The target is a bacterial 4-hydroxy-4-methyl-2-oxoglutarate aldolase.

Target sequence: MSFSTPDLSDENPEARALSPILKNLGGKKVFWGKIETLQCPDDNSFVKELFNSEGEGKVLVVDAKGISSVALLGDMIAEAGVKNNWSGIVINGYVRDIDILSKLNIGVQALGTMPVRSEKRNQGQVGIDVSFGGLTFSSGDYVYADNNGLLLSKKELILS

Starting binder sequence: MLEEKVRELVDEFWANGKMAGKVSPMKHVVQHRLKKLGIPFTNEEVEALVRERLEELEAEARR

All structures and outcomes here come from computational predictions, not measurements.

## Variant 1: E58→L

Problem: The binder's E58, in helix 3, makes no lasting contact with the target. Does E58→L favour binding or disfavour it?

Solution: Neither, the prediction suggests. Leucine also stays clear of the target, which probably explains why losing the charge matters so little. The starting design remains the incumbent, the best so far and the basis for the next variant.

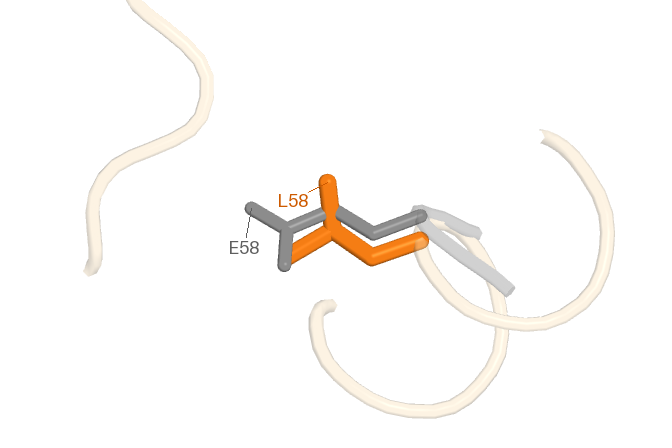
E58→L, with the old side chain gray and the new one orange; target residues, blue in other close-ups, are too distant to appear. Only one of the repeated predictions is pictured each time, with dashes for its possible hydrogen bonds; the text goes by what most predictions agree on, which may be fewer bonds.

## Variant 2: S24→M

Problem: S24, in the binder's helix 2, hydrogen-bonds to the target's E36 and K58. Is S24→M likely to hurt the interaction?

Solution: Yes, predicted binding weakens. The variant cannot be placed reliably on the target, so its contacts are unknown. Methionine lacks serine's hydroxyl and is much longer, so it probably gives up the hydrogen bonds while crowding a charged site.

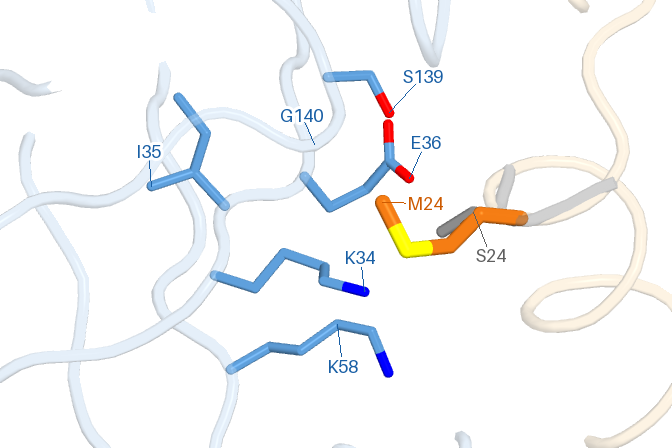
S24→M among target residues including E36, K58 and S139.

## Variant 3: H28→T

Problem: The binder's H28, in helix 2, rests against the target's L50, S53, K58 and W86, and hydrogen-bonds to S53, K58 and the backbone of E54. Is H28→T worth making?

Solution: Not for binding, where no change is expected. Threonine keeps only a hydrogen bond to target K58, and the surrounding contacts shift. Binder K22 gains a hydrogen bond to the target's G127 backbone and a salt bridge to its D129, while binder H32 bonds to the target's N52 backbone. Meanwhile, binder M19, S24 and P25 lose contact with target F46, K58 and V126, respectively. These gains and losses may cancel, and the incumbent keeps histidine.

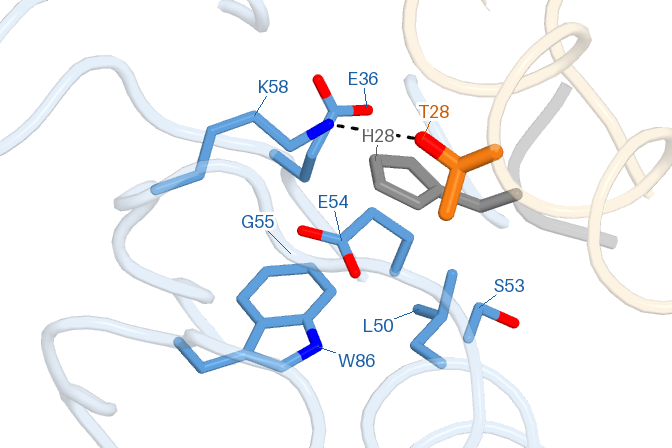
H28→T beside the target's L50, S53, E54, K58 and W86.

## Variant 4: N43→Y

Problem: In helix 3, the binder's N43 lies against target E54 and hydrogen-bonds to target E56. How does N43→Y alter recognition of the target?

Solution: Predicted recognition is unchanged. Tyrosine still touches E54 but drops the bond to E56, suggesting that this bond contributes little.

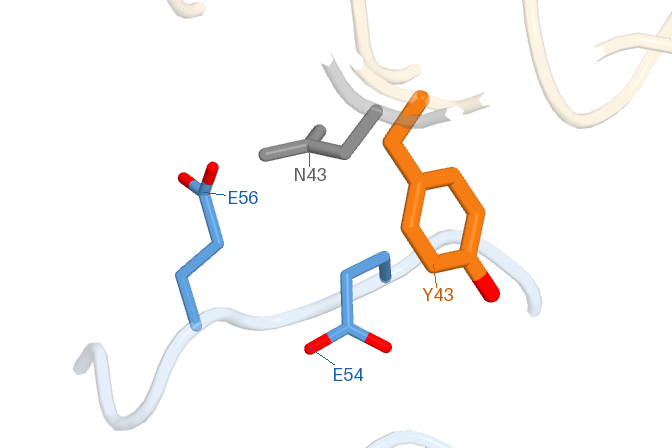
N43→Y next to the target's E54 and E56.

## Variant 5: H28→Q

Problem: Binder H28 combines packing around target L50 and W86 with hydrogen bonds to target S53, E54 and K58. Does H28→Q leave binding unchanged?

Solution: No, predicted binding goes down, and no dependable bound structure emerges. Glutamine can donate and accept hydrogen bonds, but its flexible chain may reproduce neither the ring's fit nor the rearrangement seen with threonine.

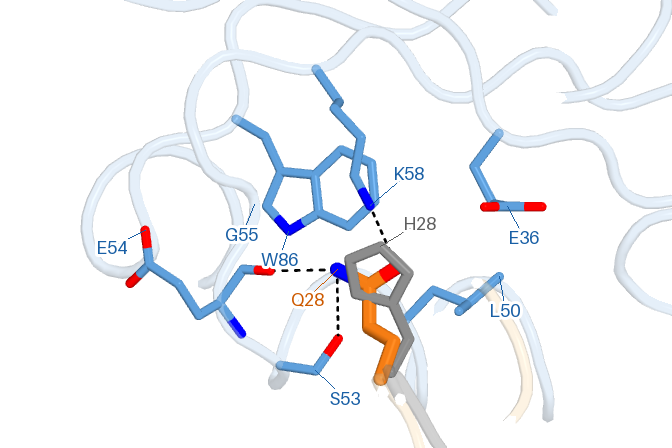
H28→Q with the target's L50, S53, E54, K58 and W86.

## Variant 6: V29→M

Problem: The binder's V29, in helix 2, sits against the target's F46 and E49. Which binds more tightly, the V29→M variant or the incumbent?

Solution: Neither; they are predicted to be equivalent. Methionine keeps both contacts and reaches target L50, while binder H28 picks up target E36. This largely hydrophobic patch seems to accept a longer nonpolar side chain without rewarding it, so valine stays.

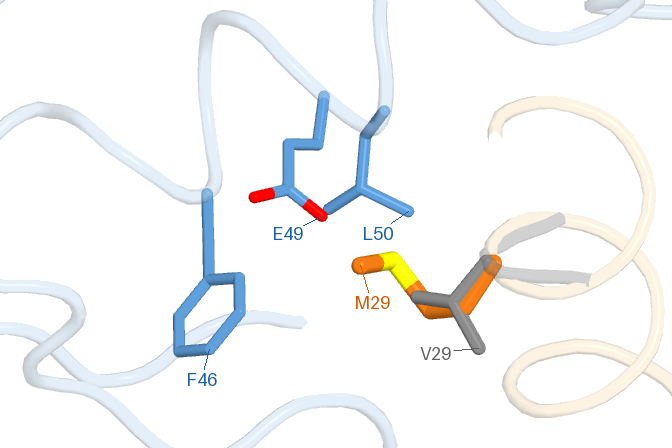
V29→M beside the target's F46, E49 and L50.

## Variant 7: A20→W

Problem: A20, in a binder loop, forms a backbone-to-backbone hydrogen bond with target V126 and nestles against target G127. Does A20→W favour binding or disfavour it?

Solution: It is predicted to disfavour it, leaving the binder's position uncertain. Backbone pairing needs the chains close together, and tryptophan's bulky rings probably obstruct that approach.

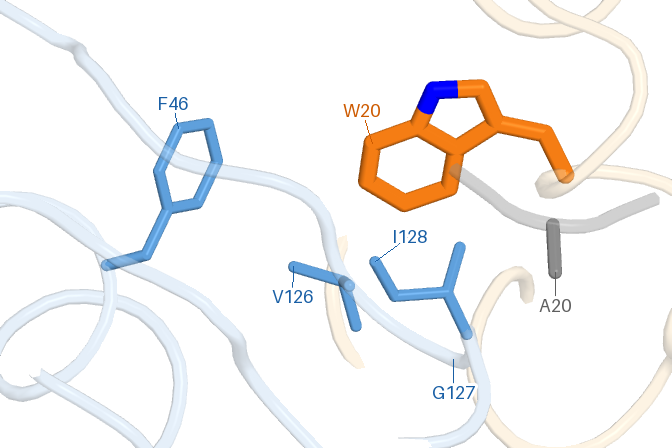
A20→W near the target's F46, V126, G127 and I128.

## Variant 8: V29→R

Problem: Binder V29 touches both the aromatic F46 and the acidic E49 of the target. Is V29→R likely to hurt the interaction?

Solution: Yes, weaker binding is predicted, with no clear docking arrangement. Arginine could in principle pair with E49. Since the long but nonpolar methionine is tolerated, the likelier effect is a penalty for burying a large charged group beside F46.

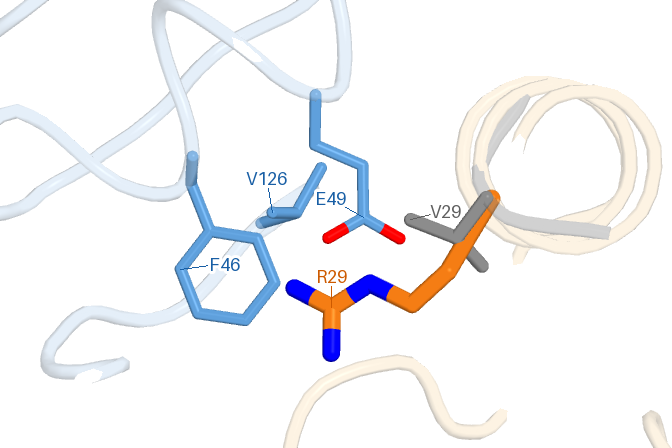
V29→R overlaid on the incumbent's pose, with target F46, E49 and V126.

## Variant 9: H28→A

Problem: The ring of binder H28 lies among target L50, S53, K58 and W86, supplying both packing and hydrogen bonds. Is H28→A worth making?

Solution: Probably not, as binding is predicted to fall. The modelled complex is too uncertain to read. Alanine removes the ring and, unlike threonine, offers no side-chain hydrogen bond to target K58, which may explain why these small residues fare differently.

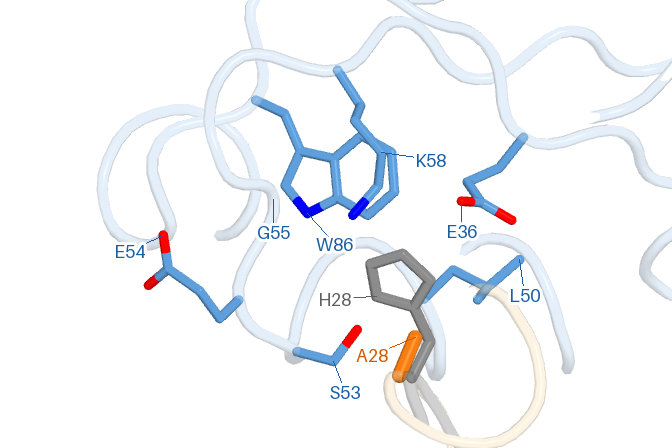
H28→A amid the target's L50, S53, E54, K58 and W86.

## Variant 10: R33→Q

Problem: The binder's R33, in helix 2, only grazes target E49. How does R33→Q alter recognition?

Solution: Recognition is expected to stay the same. Glutamine hydrogen-bonds to E49, while binder K27 comes close to the similarly charged target K58. A small gain may offset a small repulsion, and a positive charge at position 33 appears dispensable.

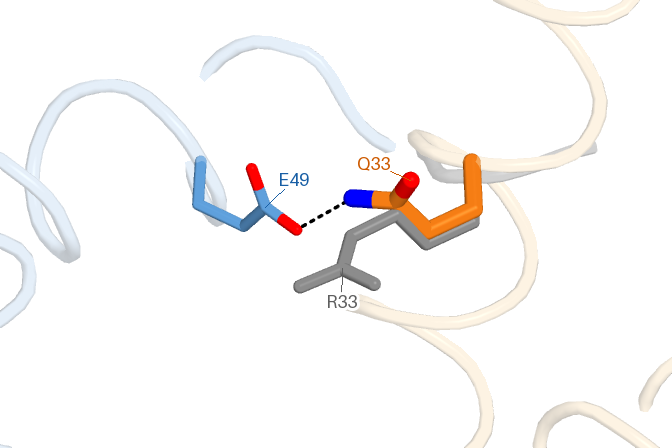
R33→Q beside the target's E49.

## Variant 11: K18→N

Problem: The binder's loop residue K18 leans on target F46, hydrogen-bonds to the backbone of target N122, and pairs its own backbone with target V126. Does K18→N leave binding unchanged?

Solution: Yes, according to the prediction. Asparagine preserves the F46 and V126 contacts and bonds to the target's backbone at G124 instead of N122. Elsewhere, binder H28 touches target E36, and binder K27 nears the like charge of target K58. The retained packing and backbone pairing probably matter more than lysine's charge.

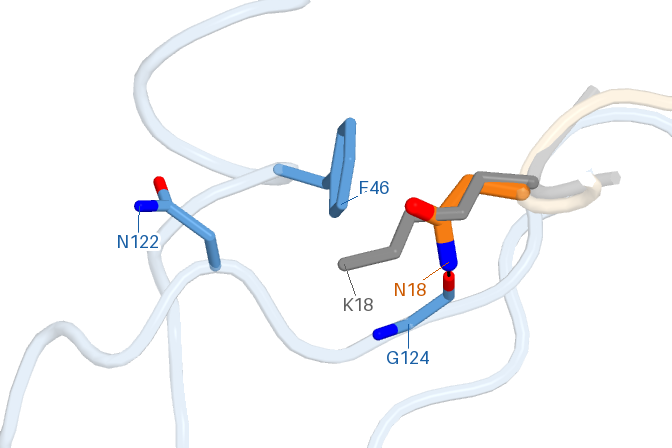
K18→N with the target's F46, N122 and G124.

## Variant 12: R33→W

Problem: Binder R33 has only a glancing contact with target E49. Which binds more tightly, the R33→W variant or the incumbent?

Solution: The incumbent is predicted to, and the variant has no trustworthy placement. A large, rigid aromatic group may fit poorly beside an acidic residue where arginine and glutamine are both accepted.

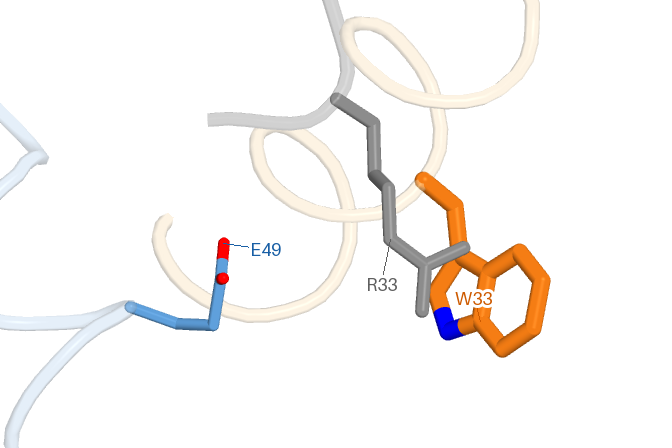
R33→W near the target's E49.

## Variant 13: R33→K

Problem: Binder R33 carries a positive charge just within reach of target E49. Does R33→K favour binding or disfavour it?

Solution: It disfavours it in the prediction, and the bound arrangement is unclear. The contacts do not explain this result. Lysine keeps the charge yet fares worse than neutral glutamine, so a conservative replacement is not automatically harmless.

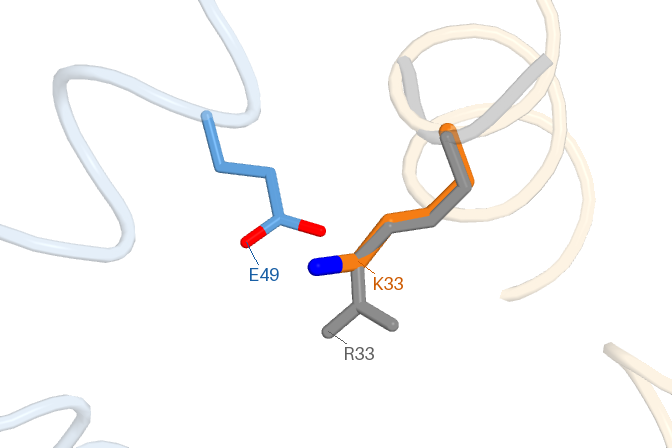
R33→K alongside the target's E49.

## Variant 14: F13→L

Problem: F13, in the binder's helix 1, just brushes target E49. Is F13→L likely to hurt the interaction?

Solution: No, it is predicted to help, and this variant becomes the incumbent. Leucine has no persistent target contact, but binder H32 gains a hydrogen bond to target E49, while binder N43 loses its bond to target E56. The smaller side chain may act indirectly, letting helix 2 settle more favourably against the target.

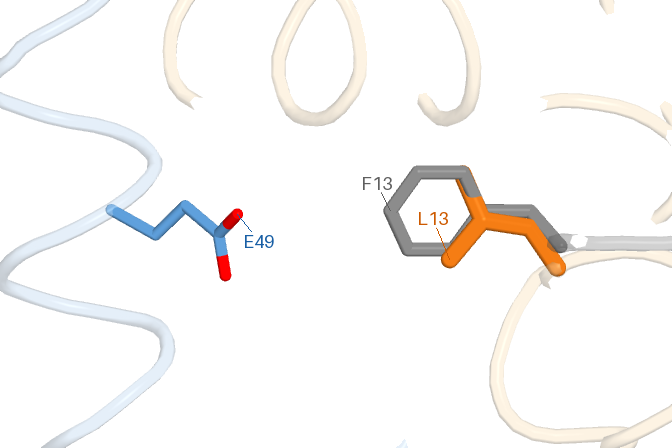
F13→L with the target's E49.

## Variant 15: N16→S

Problem: The binder's N16, also in helix 1, has no regular partner on the target. Is N16→S worth adding to F13→L?

Solution: Probably, yes. A gain in binding is predicted, and the new incumbent carries both replacements. Serine has no regular partner either, and binder V29 loses its contact with target E49, so the contacts do not account for the gain. One possibility is that serine helps shape the turn into the neighbouring binding loop.

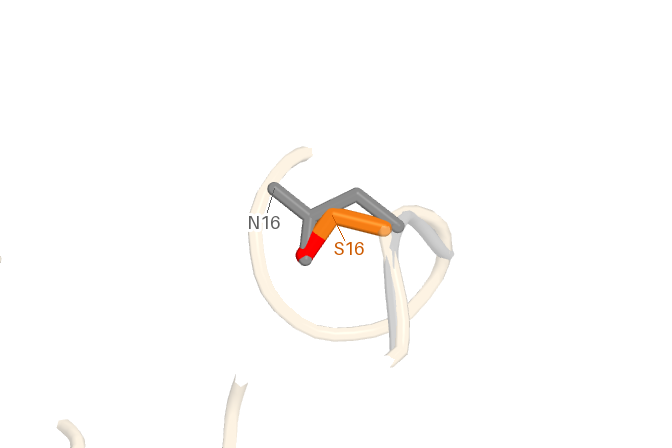
N16→S, with no target residue near enough to draw.

## Variant 16: P25→D

Problem: Early in helix 2, the binder's P25 fits against target E36, V126 and G127. How does P25→D alter recognition?

Solution: Predicted recognition worsens sharply, and no convincing complex emerges. Aspartate trades a rigid, nonpolar ring for a negative charge near E36. Lost packing and charge repulsion are both plausible causes, and this variant cannot separate them.

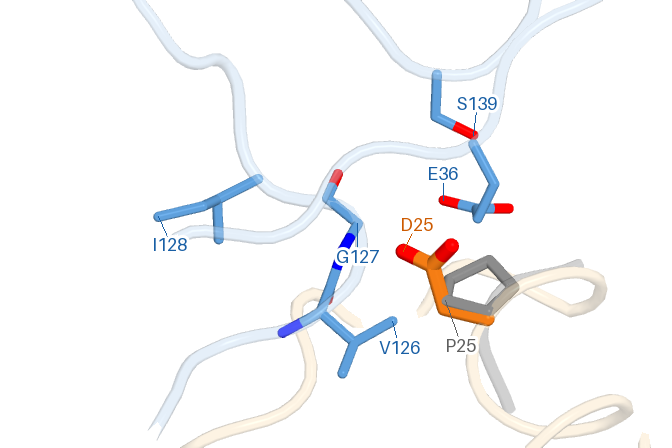
P25→D overlaid on the incumbent's pose, with target residues including E36, V126 and G127.

## Variant 17: V29→N

Problem: In the current incumbent, binder V29 contacts only target F46. Does V29→N leave binding unchanged?

Solution: No, computed binding drops steeply, and the binder's placement becomes unreliable. Asparagine is close to valine in size but polar. Together with the methionine and arginine variants, this suggests that F46 needs a hydrophobic partner here.

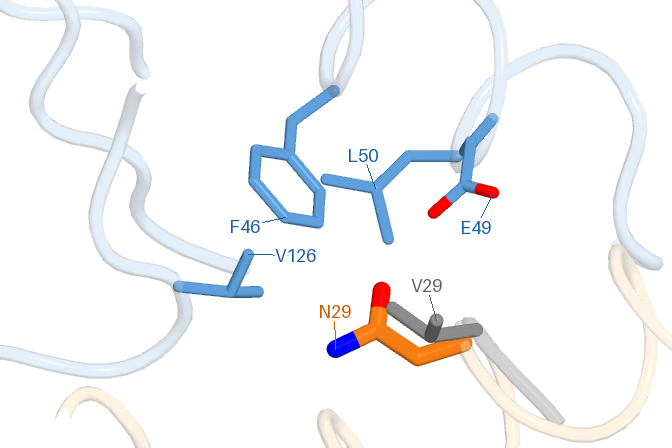
V29→N overlaid on the incumbent's pose, with target F46, E49, L50 and V126.

## Variant 18: M26→F

Problem: The binder's M26 lies in helix 2 without consistently touching the target. Which binds more tightly, the M26→F variant or the incumbent?

Solution: The variant does, by a large predicted margin, and it becomes the incumbent. Phenylalanine makes no consistent target contact either, but binder E47 no longer sits close to the similarly negative target E56. That relief may help, though it hardly explains so large a gain. The ring might also improve the binder's internal packing and steady helix 2.

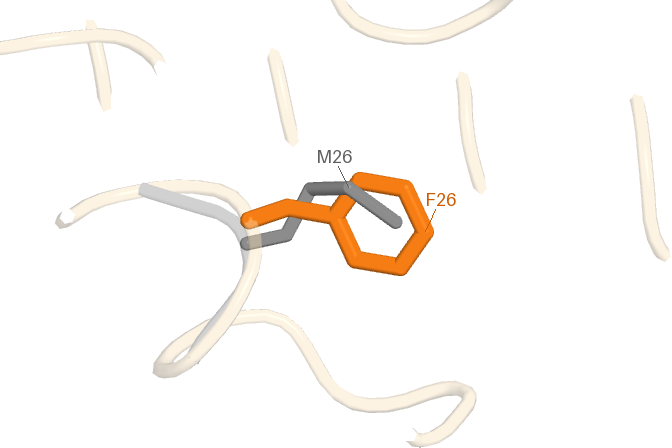
M26→F, with no target residue close enough to show.

## Variant 19: H28→W

Problem: Binder H28 now rests against target L50, S53 and W86, and hydrogen-bonds to the target's S53, K58 and E54 backbone. Does H28→W favour binding or disfavour it?

Solution: It is predicted to disfavour it strongly, and the new contacts cannot be assigned. Tryptophan is aromatic too, but is probably too large for the site, and it lacks histidine's hydrogen-bond-accepting nitrogen. The incumbent stands.

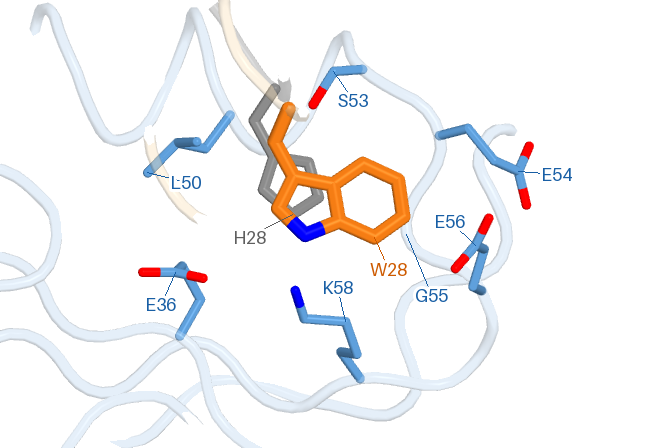
H28→W among target residues including L50, S53, E54 and K58.

## What this target wants

The best design carries F13→L/N16→S/M26→F. It is predicted to bind far better than the start, with a confidently modelled interface.

Final binder sequence: MLEEKVRELVDELWASGKMAGKVSPFKHVVQHRLKKLGIPFTNEEVEALVRERLEELEAEARR

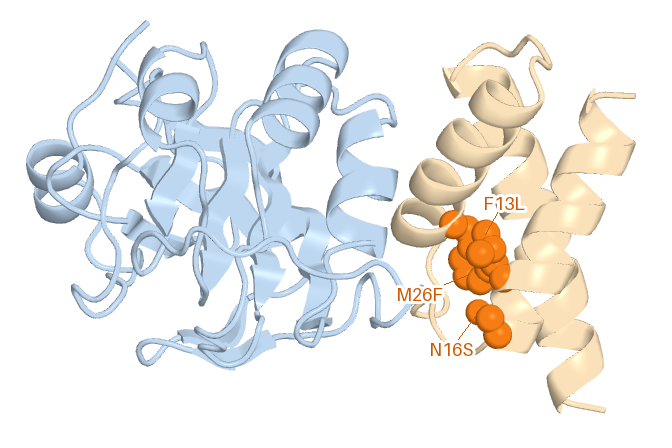
The final complex, with the target pale blue, the binder pale orange and the side chains that differ from the start as orange spheres.

The predictions favour an interface carried by the binder's loop at positions 17 to 20 and by helix 2. In the loop, K18 and A20 pair their backbones with target V126, while K18 and M19 cover target F46. Position 18 also accepts asparagine, whereas position 20 seems to need a small side chain.

Along helix 2, they favour a small hydrogen-bonding serine at 24 for target E36 and K58, proline at 25, and a nonpolar residue at 29 against target F46. Histidine suits position 28 by combining packing with hydrogen bonds, and only threonine matches it among the replacements tried. Position 33 takes arginine or glutamine, with arginine forming a salt bridge to target E49 in the final model. Binder K27, Q31, H32 and K35 add polar contacts with target E56, E54, E49, N52 and N84, though no variant tests them directly.

The predictions argue against bulk at binder positions 20 and 24, aspartate at 25, alanine, glutamine or tryptophan at 28, polar or charged residues at 29, and lysine or tryptophan at 33. They favour preserving the direct contacts and tuning the residues around them: every predicted gain comes from L13, S16 or F26, none of which keeps a steady hold on the target itself.